# Nanobody variants against the immunity protein CdiI

The target was the immunity protein CdiI from Gammaproteobacteria.

Target sequence: MNKLLLSWSISQKGGTKKSNCWDDIVNFLDNLRLSSGCVTVDKLDDENYLISEIQVRMEKGFYLVTFLNEKDEVMSINDLKQPDEKVLILGDYWPASQLTKDFDLVVKIFKEFFDTGNVSTDLLN

Starting nanobody (VHH), numbered sequentially along the chain: EVQLLESGGGEVQPGGSLRLSCAASGFPFRLYSMSWYRQAPGKQREWVSTISSDGITDYAESVKGRFTISRDNAKNTLYLQMSSLRAEDTAVYYCAKAIGIGLKPIKGESDFSYWGQGTLVTVKP

Backbone model:
Amino acid sequence: MNKLLLSWSISQKGGTKKSNCWDDIVNFLDNLRLSSGCVTVDKLDDENYLISEIQVRMEKGFYLVTFLNEKDEVMSINDLKQPDEKVLILGDYWPASQLTKDFDLVVKIFKEFFDTGNVSTDLLN
Amino acid sequence: EVQLLESGGGEVQPGGSLRLSCAASGFPFRLYSMSWYRQAPGKQREWVSTISSDGITDYAESVKGRFTISRDNAKNTLYLQMSSLRAEDTAVYYCAKAIGIGLKPIKGESDFSYWGQGTLVTVKP
């Protein structure tokens, strides 16, 4: 019953489509490795209200992953091993502790969201 | 459903004022950047103004000083106060929701995932 909406903005080119295909999402994540931008997956209910959302933003190899859960709480990576510094991502500064350079981790998080509509607190908090 | 409904368009004399509204529903409005775009007959849609979730505003140079974007998070409503209107301001004005939470939009249509149907503003000769 729930629907997924895939949205992207990569190299000043973007779009939105209903997605039921993990391969579509992986293709856009792969494109993000080569060019700065963002990829978002929205989970919608039967009345097309937003239930939850996963997003990744990338610039210069730094990935910012944010998860909006169904309680409207925003979660992110919390890597306390990172230096205490800010990194510019798509016009905003973010703590390095909220970022990763590990693309495989980004894909893992997106896969969990795709499969369940949720993300483990082991990955985002 | 996620929905954006613009209103407040109409005919106005040069130098006049109008206030546009965009009623939002189906998502946690306060968490998203929101924008106004416009499309004049025979032209591409162009960015007018953006307001971030935390209230930071930005304007296209052509409207700076004449237009004011604002939001009322309690009413889930985005506004555009237009003054000193000119013939070149004649267009259909669109409300747009950012592709993801906390995203400060780069000035391009690719940064927005949901669009309203538009409201017509006509500045008479």

Every structure here was modeled, and every binding outcome was a prediction drawn from the modeled interface rather than a measurement.

## Step 1: G102T

Binder G102, in CDR3, lay in light contact with target R57, D92 and W94 and was changed to threonine. In the G102T variant, the predicted interaction with the target was greatly weakened relative to the start.

The variant could not be placed on the target with confidence, so there were no new contacts to read. Threonine's branched side chain may have lacked room, or the loop may have needed a backbone shape that favors glycine. The starting design remained the current lead.

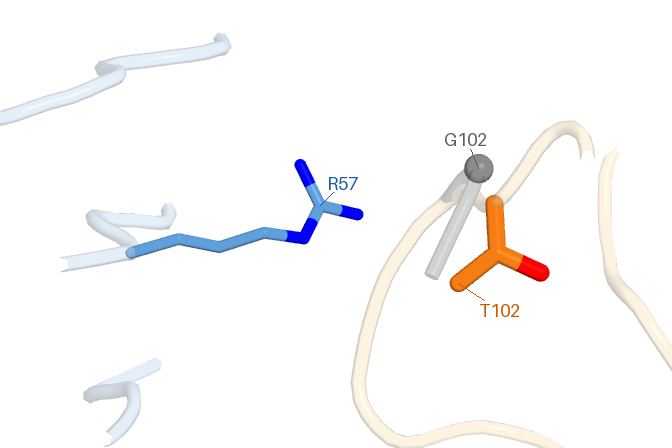
G102T beside target R57, with the old residue in gray, the new one in orange and target residues in blue. The close-ups each come from a single predicted structure, whose polar contacts are dashed; a bond that most other predictions lack is treated as absent in the text.

## Step 2: Y32S

Serine replaced binder Y32, a CDR1 residue that rested against target L50 and E53 and hydrogen-bonded to E53. Computed affinity following Y32S, with the current lead as reference, decreased sharply.

No reliable bound arrangement emerged. Serine kept a hydroxyl, but probably could neither reach target E53 nor cover L50 as the aromatic ring had. The change was dropped.

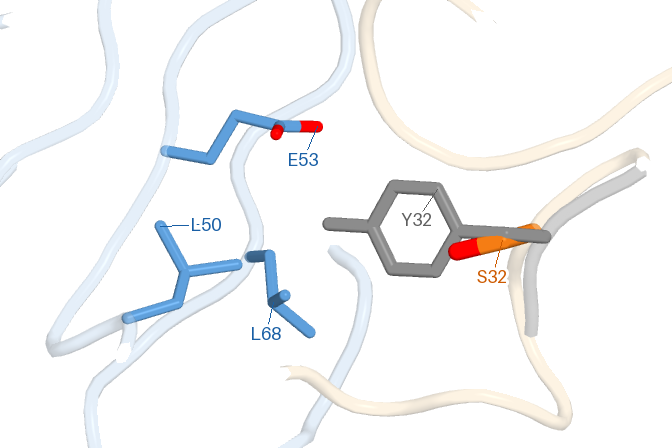
Y32S with target L50, E53 and L68.

## Step 3: S110D

Binder S110, in CDR3, hydrogen-bonded to target S9 and lay against S9 and K13. The change modeled here was S110D, and it appeared to impair binding severely.

The aspartate touched target K13 and G14 and hydrogen-bonded to the G14 backbone, with no bond to S9. Despite the nearby lysine, no salt bridge appeared, so the cost of stripping water from the carboxylate may have gone unpaid. Serine stayed.

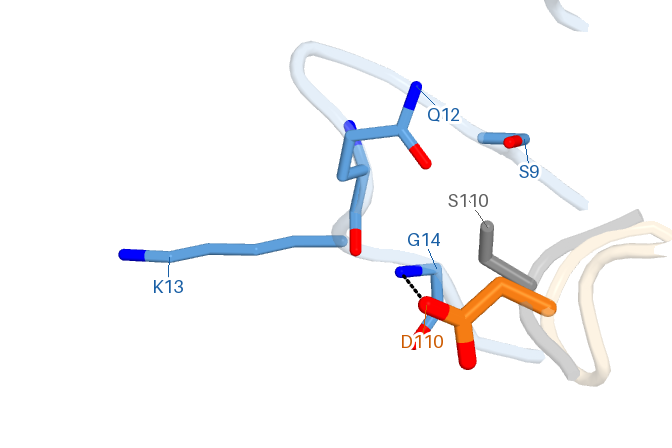
S110D with target S9, Q12, K13 and G14.

## Step 4: K104G

This step removed the side chain of binder K104, in CDR3, which lay against target D92 and formed a salt bridge with it. In the prediction, the K104G variant looked like neither a better nor a worse binder than the current lead.

Glycine only grazed target D92. The bridge had apparently contributed little on balance, as is common when water competes for both charges. The current lead kept its lysine.

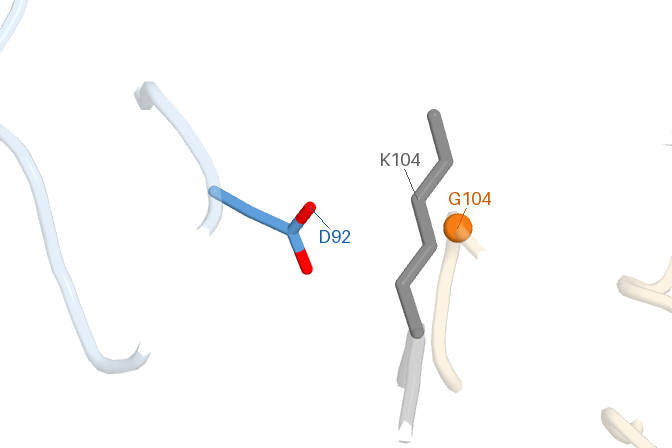
K104G near target D92, with the old binder laid onto the new pose.

## Step 5: L103S

Binder L103, also in CDR3, leaned on target R57. When L103S was put into the binder, predicted affinity for the target fell.

Serine made only faint contact with target R57 and D92. An arginine offers methylene groups and a flat face for a hydrophobic neighbor to cover, and leucine likely used that surface better than a small polar residue could. Leucine was retained.

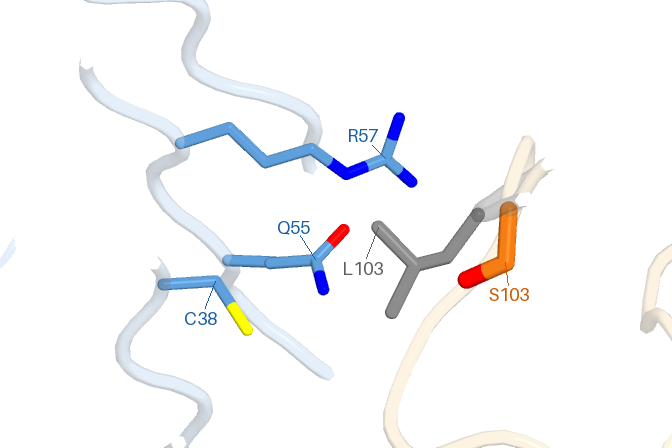
L103S with target C38, Q55 and R57.

## Step 6: G108L

Binder G108, a CDR3 residue without any consistent target contact, became leucine. In the G108L variant, the modeled interaction with the target was strengthened.

The new side chain settled against Q12 in a target loop. It probably helped by covering surface that glycine could not reach, and it may also have made CDR3 less flexible. G108L was carried forward as the current lead.

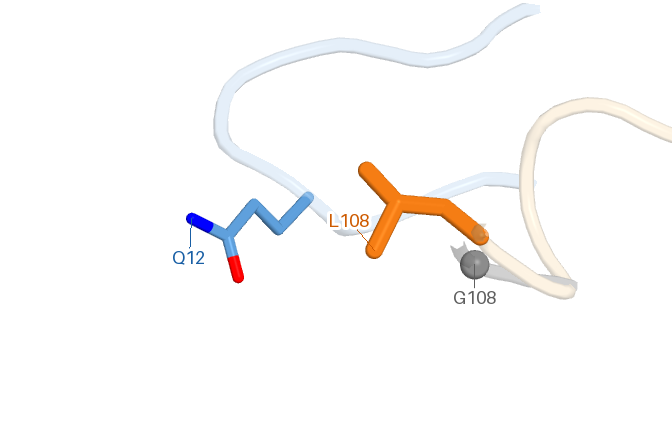
G108L beside target Q12.

## Step 7: D111E

Binder D111, in CDR3, hydrogen-bonded to target S9 and was lengthened to glutamate. Predicted affinity following D111E, with the current lead as reference, was roughly maintained.

Glutamate kept the charge but merely brushed target S9. That suggested the hydrogen bond was not essential. With no clear gain, the change was set aside.

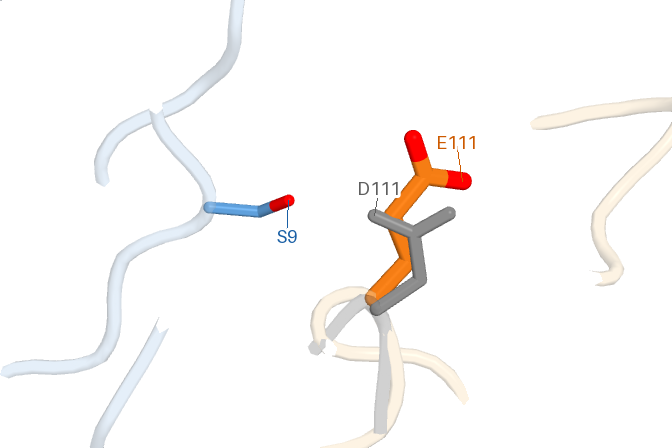
D111E beside target S9.

## Step 8: S110E

In the current lead, binder S110 hydrogen-bonded to target S9 and touched K13. The case modeled was S110E, which appeared to impair binding greatly.

Glutamate only skimmed target S9 and Q12. Binder I99 lost its contact with target C38 and its backbone hydrogen bond to T40, while binder L31 picked up target V74, hinting at a shifted fit. Together with S110D, this suggested that the site suited a small neutral residue, although size and charge could not be separated. Serine again stayed.

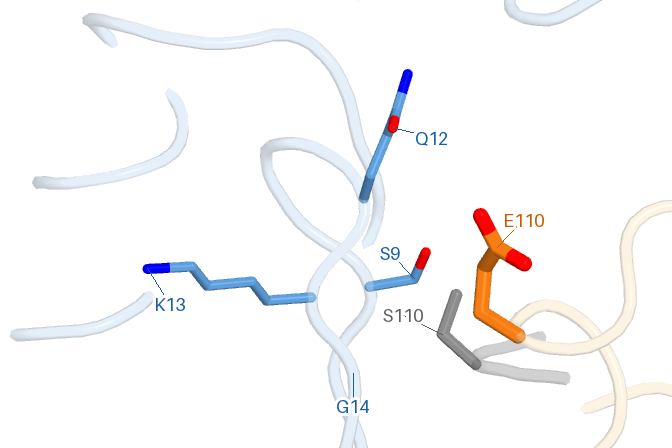
S110E with target S9, Q12, K13 and G14.

## Step 9: F27V

Valine replaced binder F27, whose ring in CDR1 sat against target L50. The F27V variant looked, by computation, like a worse binder than the current lead.

Valine still met target L50, and binder L31 gained contact with target L68, so the contacts alone did not explain the decline. The larger ring may have covered the leucine more fully or supported the shape of CDR1. Phenylalanine was kept.

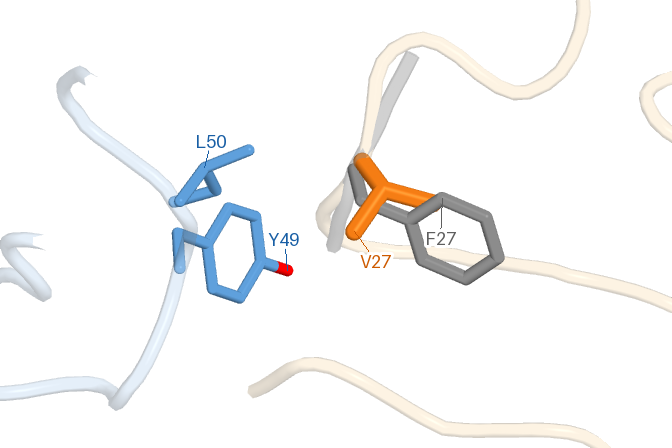
F27V with target Y49 and L50.

## Step 10: G26W

Binder G26, in CDR1, shared a backbone-to-backbone hydrogen bond with target L50. When G26W went into the binder, predicted affinity held at about the same level.

Tryptophan preserved that bond and lay against target Y49. Binder P28 moved from target D72 to Y49, and binder L31 gained target L68 and D72. However, binder E1 and V2 lost their backbone hydrogen bonds to target E47 and N48. Gains and losses plausibly canceled, and the change was not adopted.

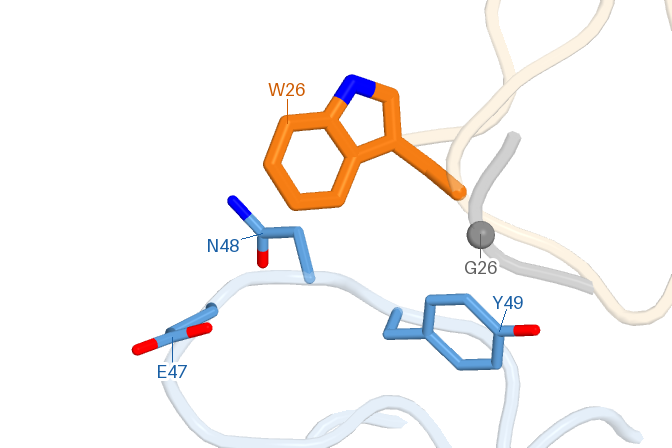
G26W with target E47, N48 and Y49.

## Step 11: Y32H

Histidine took the place of binder Y32, which covered target L50 and E53 and hydrogen-bonded to the latter. In the Y32H variant, the computed interaction with the target was much weakened.

Histidine made only marginal contact with target L50, E53 and L68. In the binder's CDR3, I99 left target C38, L103 left target R57, and S110 lost its bond to target S9. Since serine had also fared badly here, the position seemed to need tyrosine's long reach, with ring and hydroxyl together. Tyrosine remained.

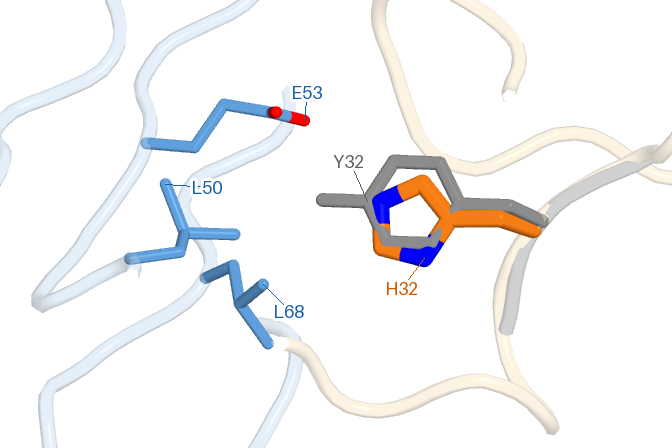
Y32H with target L50, E53 and L68.

## Step 12: I101L

Binder I101, in CDR3, nestled against target L68 and V74 while its backbone hydrogen-bonded to target E53. It was changed to its isomer, leucine. Against the current lead, expected affinity following I101L decreased steeply.

Leucine still touched target L68 and V74, but the backbone bond was gone. Binder I99 and S110 lost contact with target S7 and K13, respectively, while binder Y32 gained target L68. Isoleucine's branch next to the backbone may have held the loop in register in a way that hydrophobicity alone could not. The change was discarded.

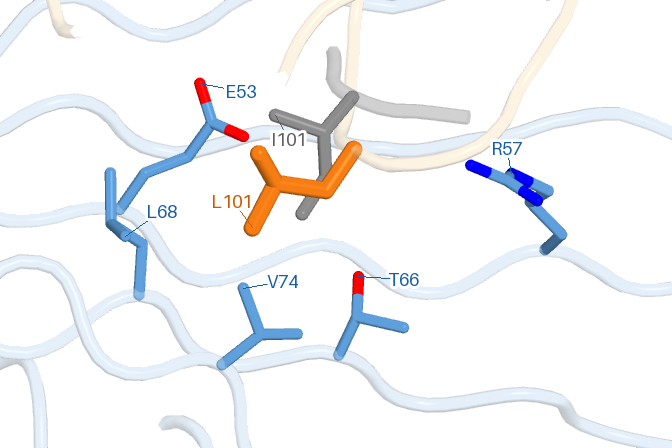
I101L with target E53, R57, T66, L68 and V74.

## Step 13: P105N

Binder P105, in CDR3, had no lasting contact with the target. What was modeled in this step was P105N, and it appeared to enhance binding.

Asparagine hydrogen-bonded to the backbone of G91 in a target loop. Its amide offered a polar partner that proline lacked, which likely explained the gain, though freeing the backbone from proline's ring could also have helped. P105N joined G108L in the current lead.

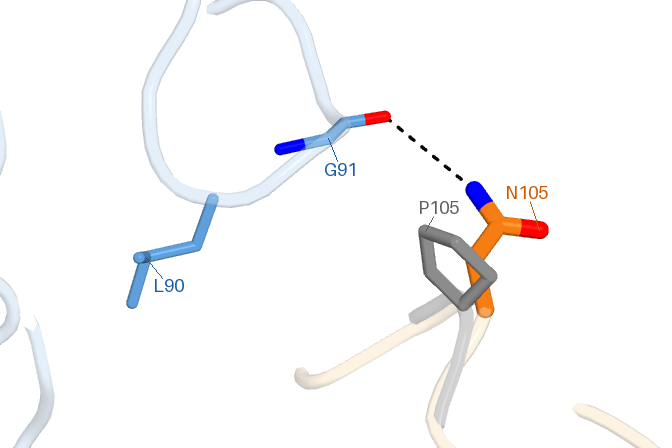
P105N with target L90 and G91.

## Step 14: S113D

Aspartate replaced binder S113, a CDR3 residue in glancing contact with target S7 and T16. In the model, the S113D variant looked like a better binder than the current lead.

The new carboxylate sat near target D42, another negative charge, and binder S110 lost its hydrogen bond to target S9 and its contacts with S9 and K13. These shifts would ordinarily seem unfavorable, and they did not explain the improvement. S113D was carried forward with G108L and P105N.

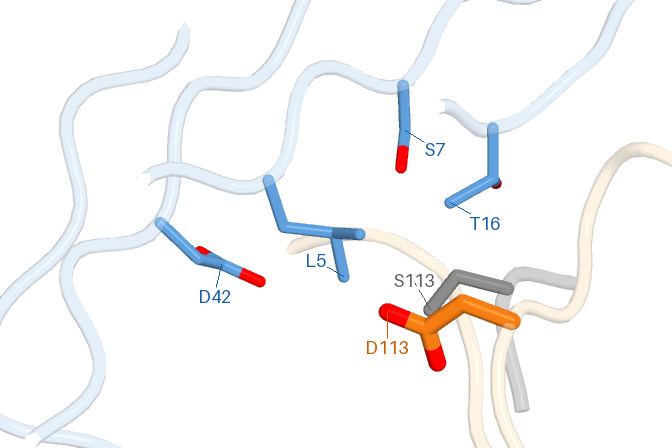
S113D with target L5, S7, T16 and D42.

## Step 15: L108D

Binder L108, in place since step 6, rested on target Q12. When L108D was put into the binder, computed affinity fell a long way.

Aspartate still contacted target Q12, and binder S110 regained its bond to target S9 and its contact with K13. Farther off, binder Y32 lost target L50, binder L103 lost target C38, and the backbone of binder I101 lost a hydrogen bond to target Q55. Leucine had now outranked both glycine and aspartate, suggesting that nonpolar bulk mattered more than simply reaching the glutamine. Leucine stayed.

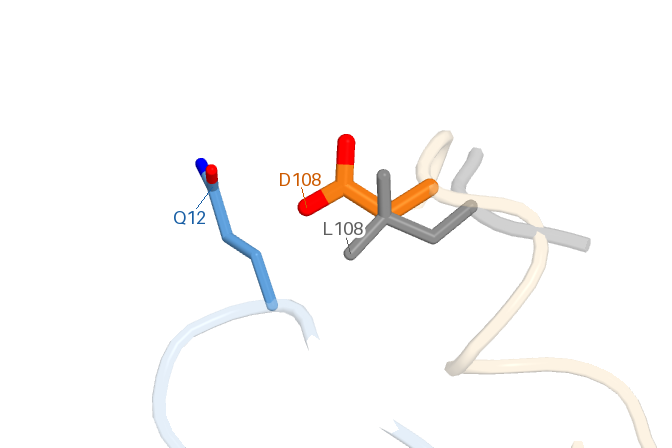
L108D beside target Q12.

## Step 16: G100D

Binder G100, in CDR3, lightly touched the target strand residues T40, E53 and Q55 and was changed to aspartate. In the G100D variant, the predicted interaction was severely weakened.

The model gave no trustworthy placement for this binder. A side chain here would probably have crowded the strands and brought a negative charge close to target E53. Glycine was retained.

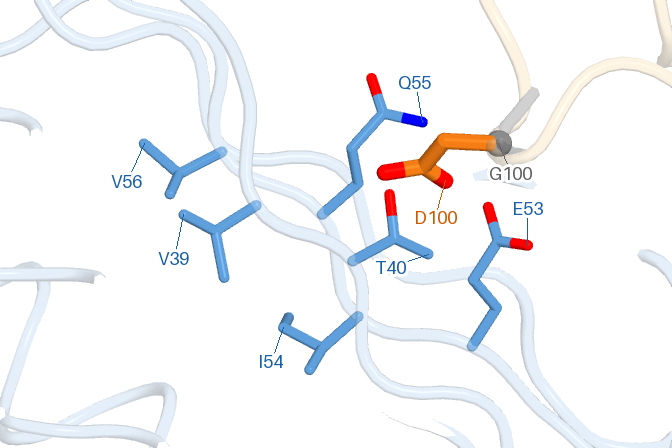
G100D laid onto the earlier design's pose, with target V39, T40, E53, I54, Q55 and V56.

## Step 17: D113R

Binder D113, lying near the like-charged target D42, was switched to positively charged arginine. Modeled affinity following D113R, with the current lead as reference, decreased greatly.

Arginine lay against target L5 and T16 and hydrogen-bonded to T16, but formed no salt bridge with D42. Binder I101 gained target T66 and lost its backbone bond to target Q55. Binder S110 recovered its contact and bond with target S9 while leaving G14. The long side chain may have displaced CDR3, though that would not account for aspartate outranking serine. The change was dropped.

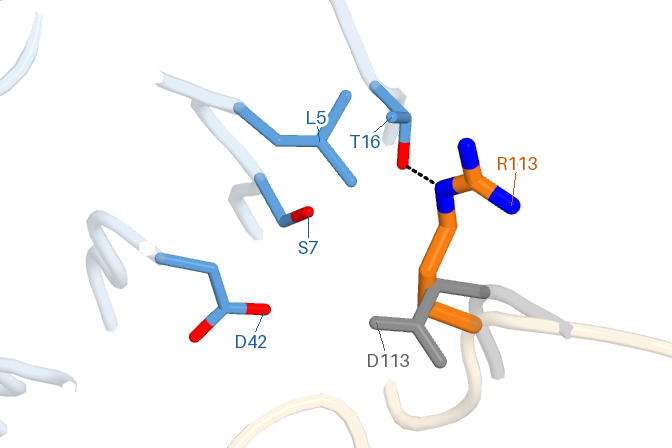
D113R with target L5, S7, T16 and D42.

## The best design: P105N/G108L/S113D

The best design overall was P105N/G108L/S113D. It was predicted to bind far better than the start, and its interface was modeled with confidence.

Final sequence: EVQLLESGGGEVQPGGSLRLSCAASGFPFRLYSMSWYRQAPGKQREWVSTISSDGITDYAESVKGRFTISRDNAKNTLYLQMSSLRAEDTAVYYCAKAIGIGLKNIKLESDFDYWGQGTLVTVKP

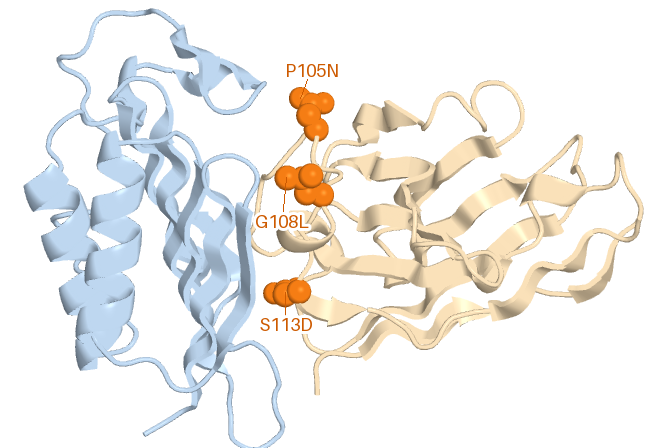
The whole final complex, with the target in pale blue, the binder in pale orange and the side chains of P105N/G108L/S113D as orange spheres.

## What CdiI wanted from a binder

The predictions favored a CDR3 fitted closely to the target strands around E53, Q55 and R57. On the binder, that meant glycine at 100 and 102, isoleucine at 101 against target L68 and V74, and leucine at 103 against target C38 and R57. In CDR1 they favored aromatic residues, with binder F27 and Y32 on target L50 and the tyrosine hydrogen-bonded to target E53.

Farther along CDR3, the predictions preferred asparagine at 105 for the backbone of target G91, nonpolar leucine at 108 beside target Q12, and small neutral serine at 110. They also preferred aspartate at 113, for reasons that stayed unclear. Binder positions 26, 104 and 111 each tolerated the one change tried.

The predictions disfavored threonine or aspartate at the respective glycines 102 and 100, smaller residues at binder 27, 32 and 103, leucine at 101, acidic residues at 108 and 110, and arginine at 113. They also argued against choosing a charge simply to complement a target neighbor, since neither an acid near K13 nor a base near D42 was rewarded.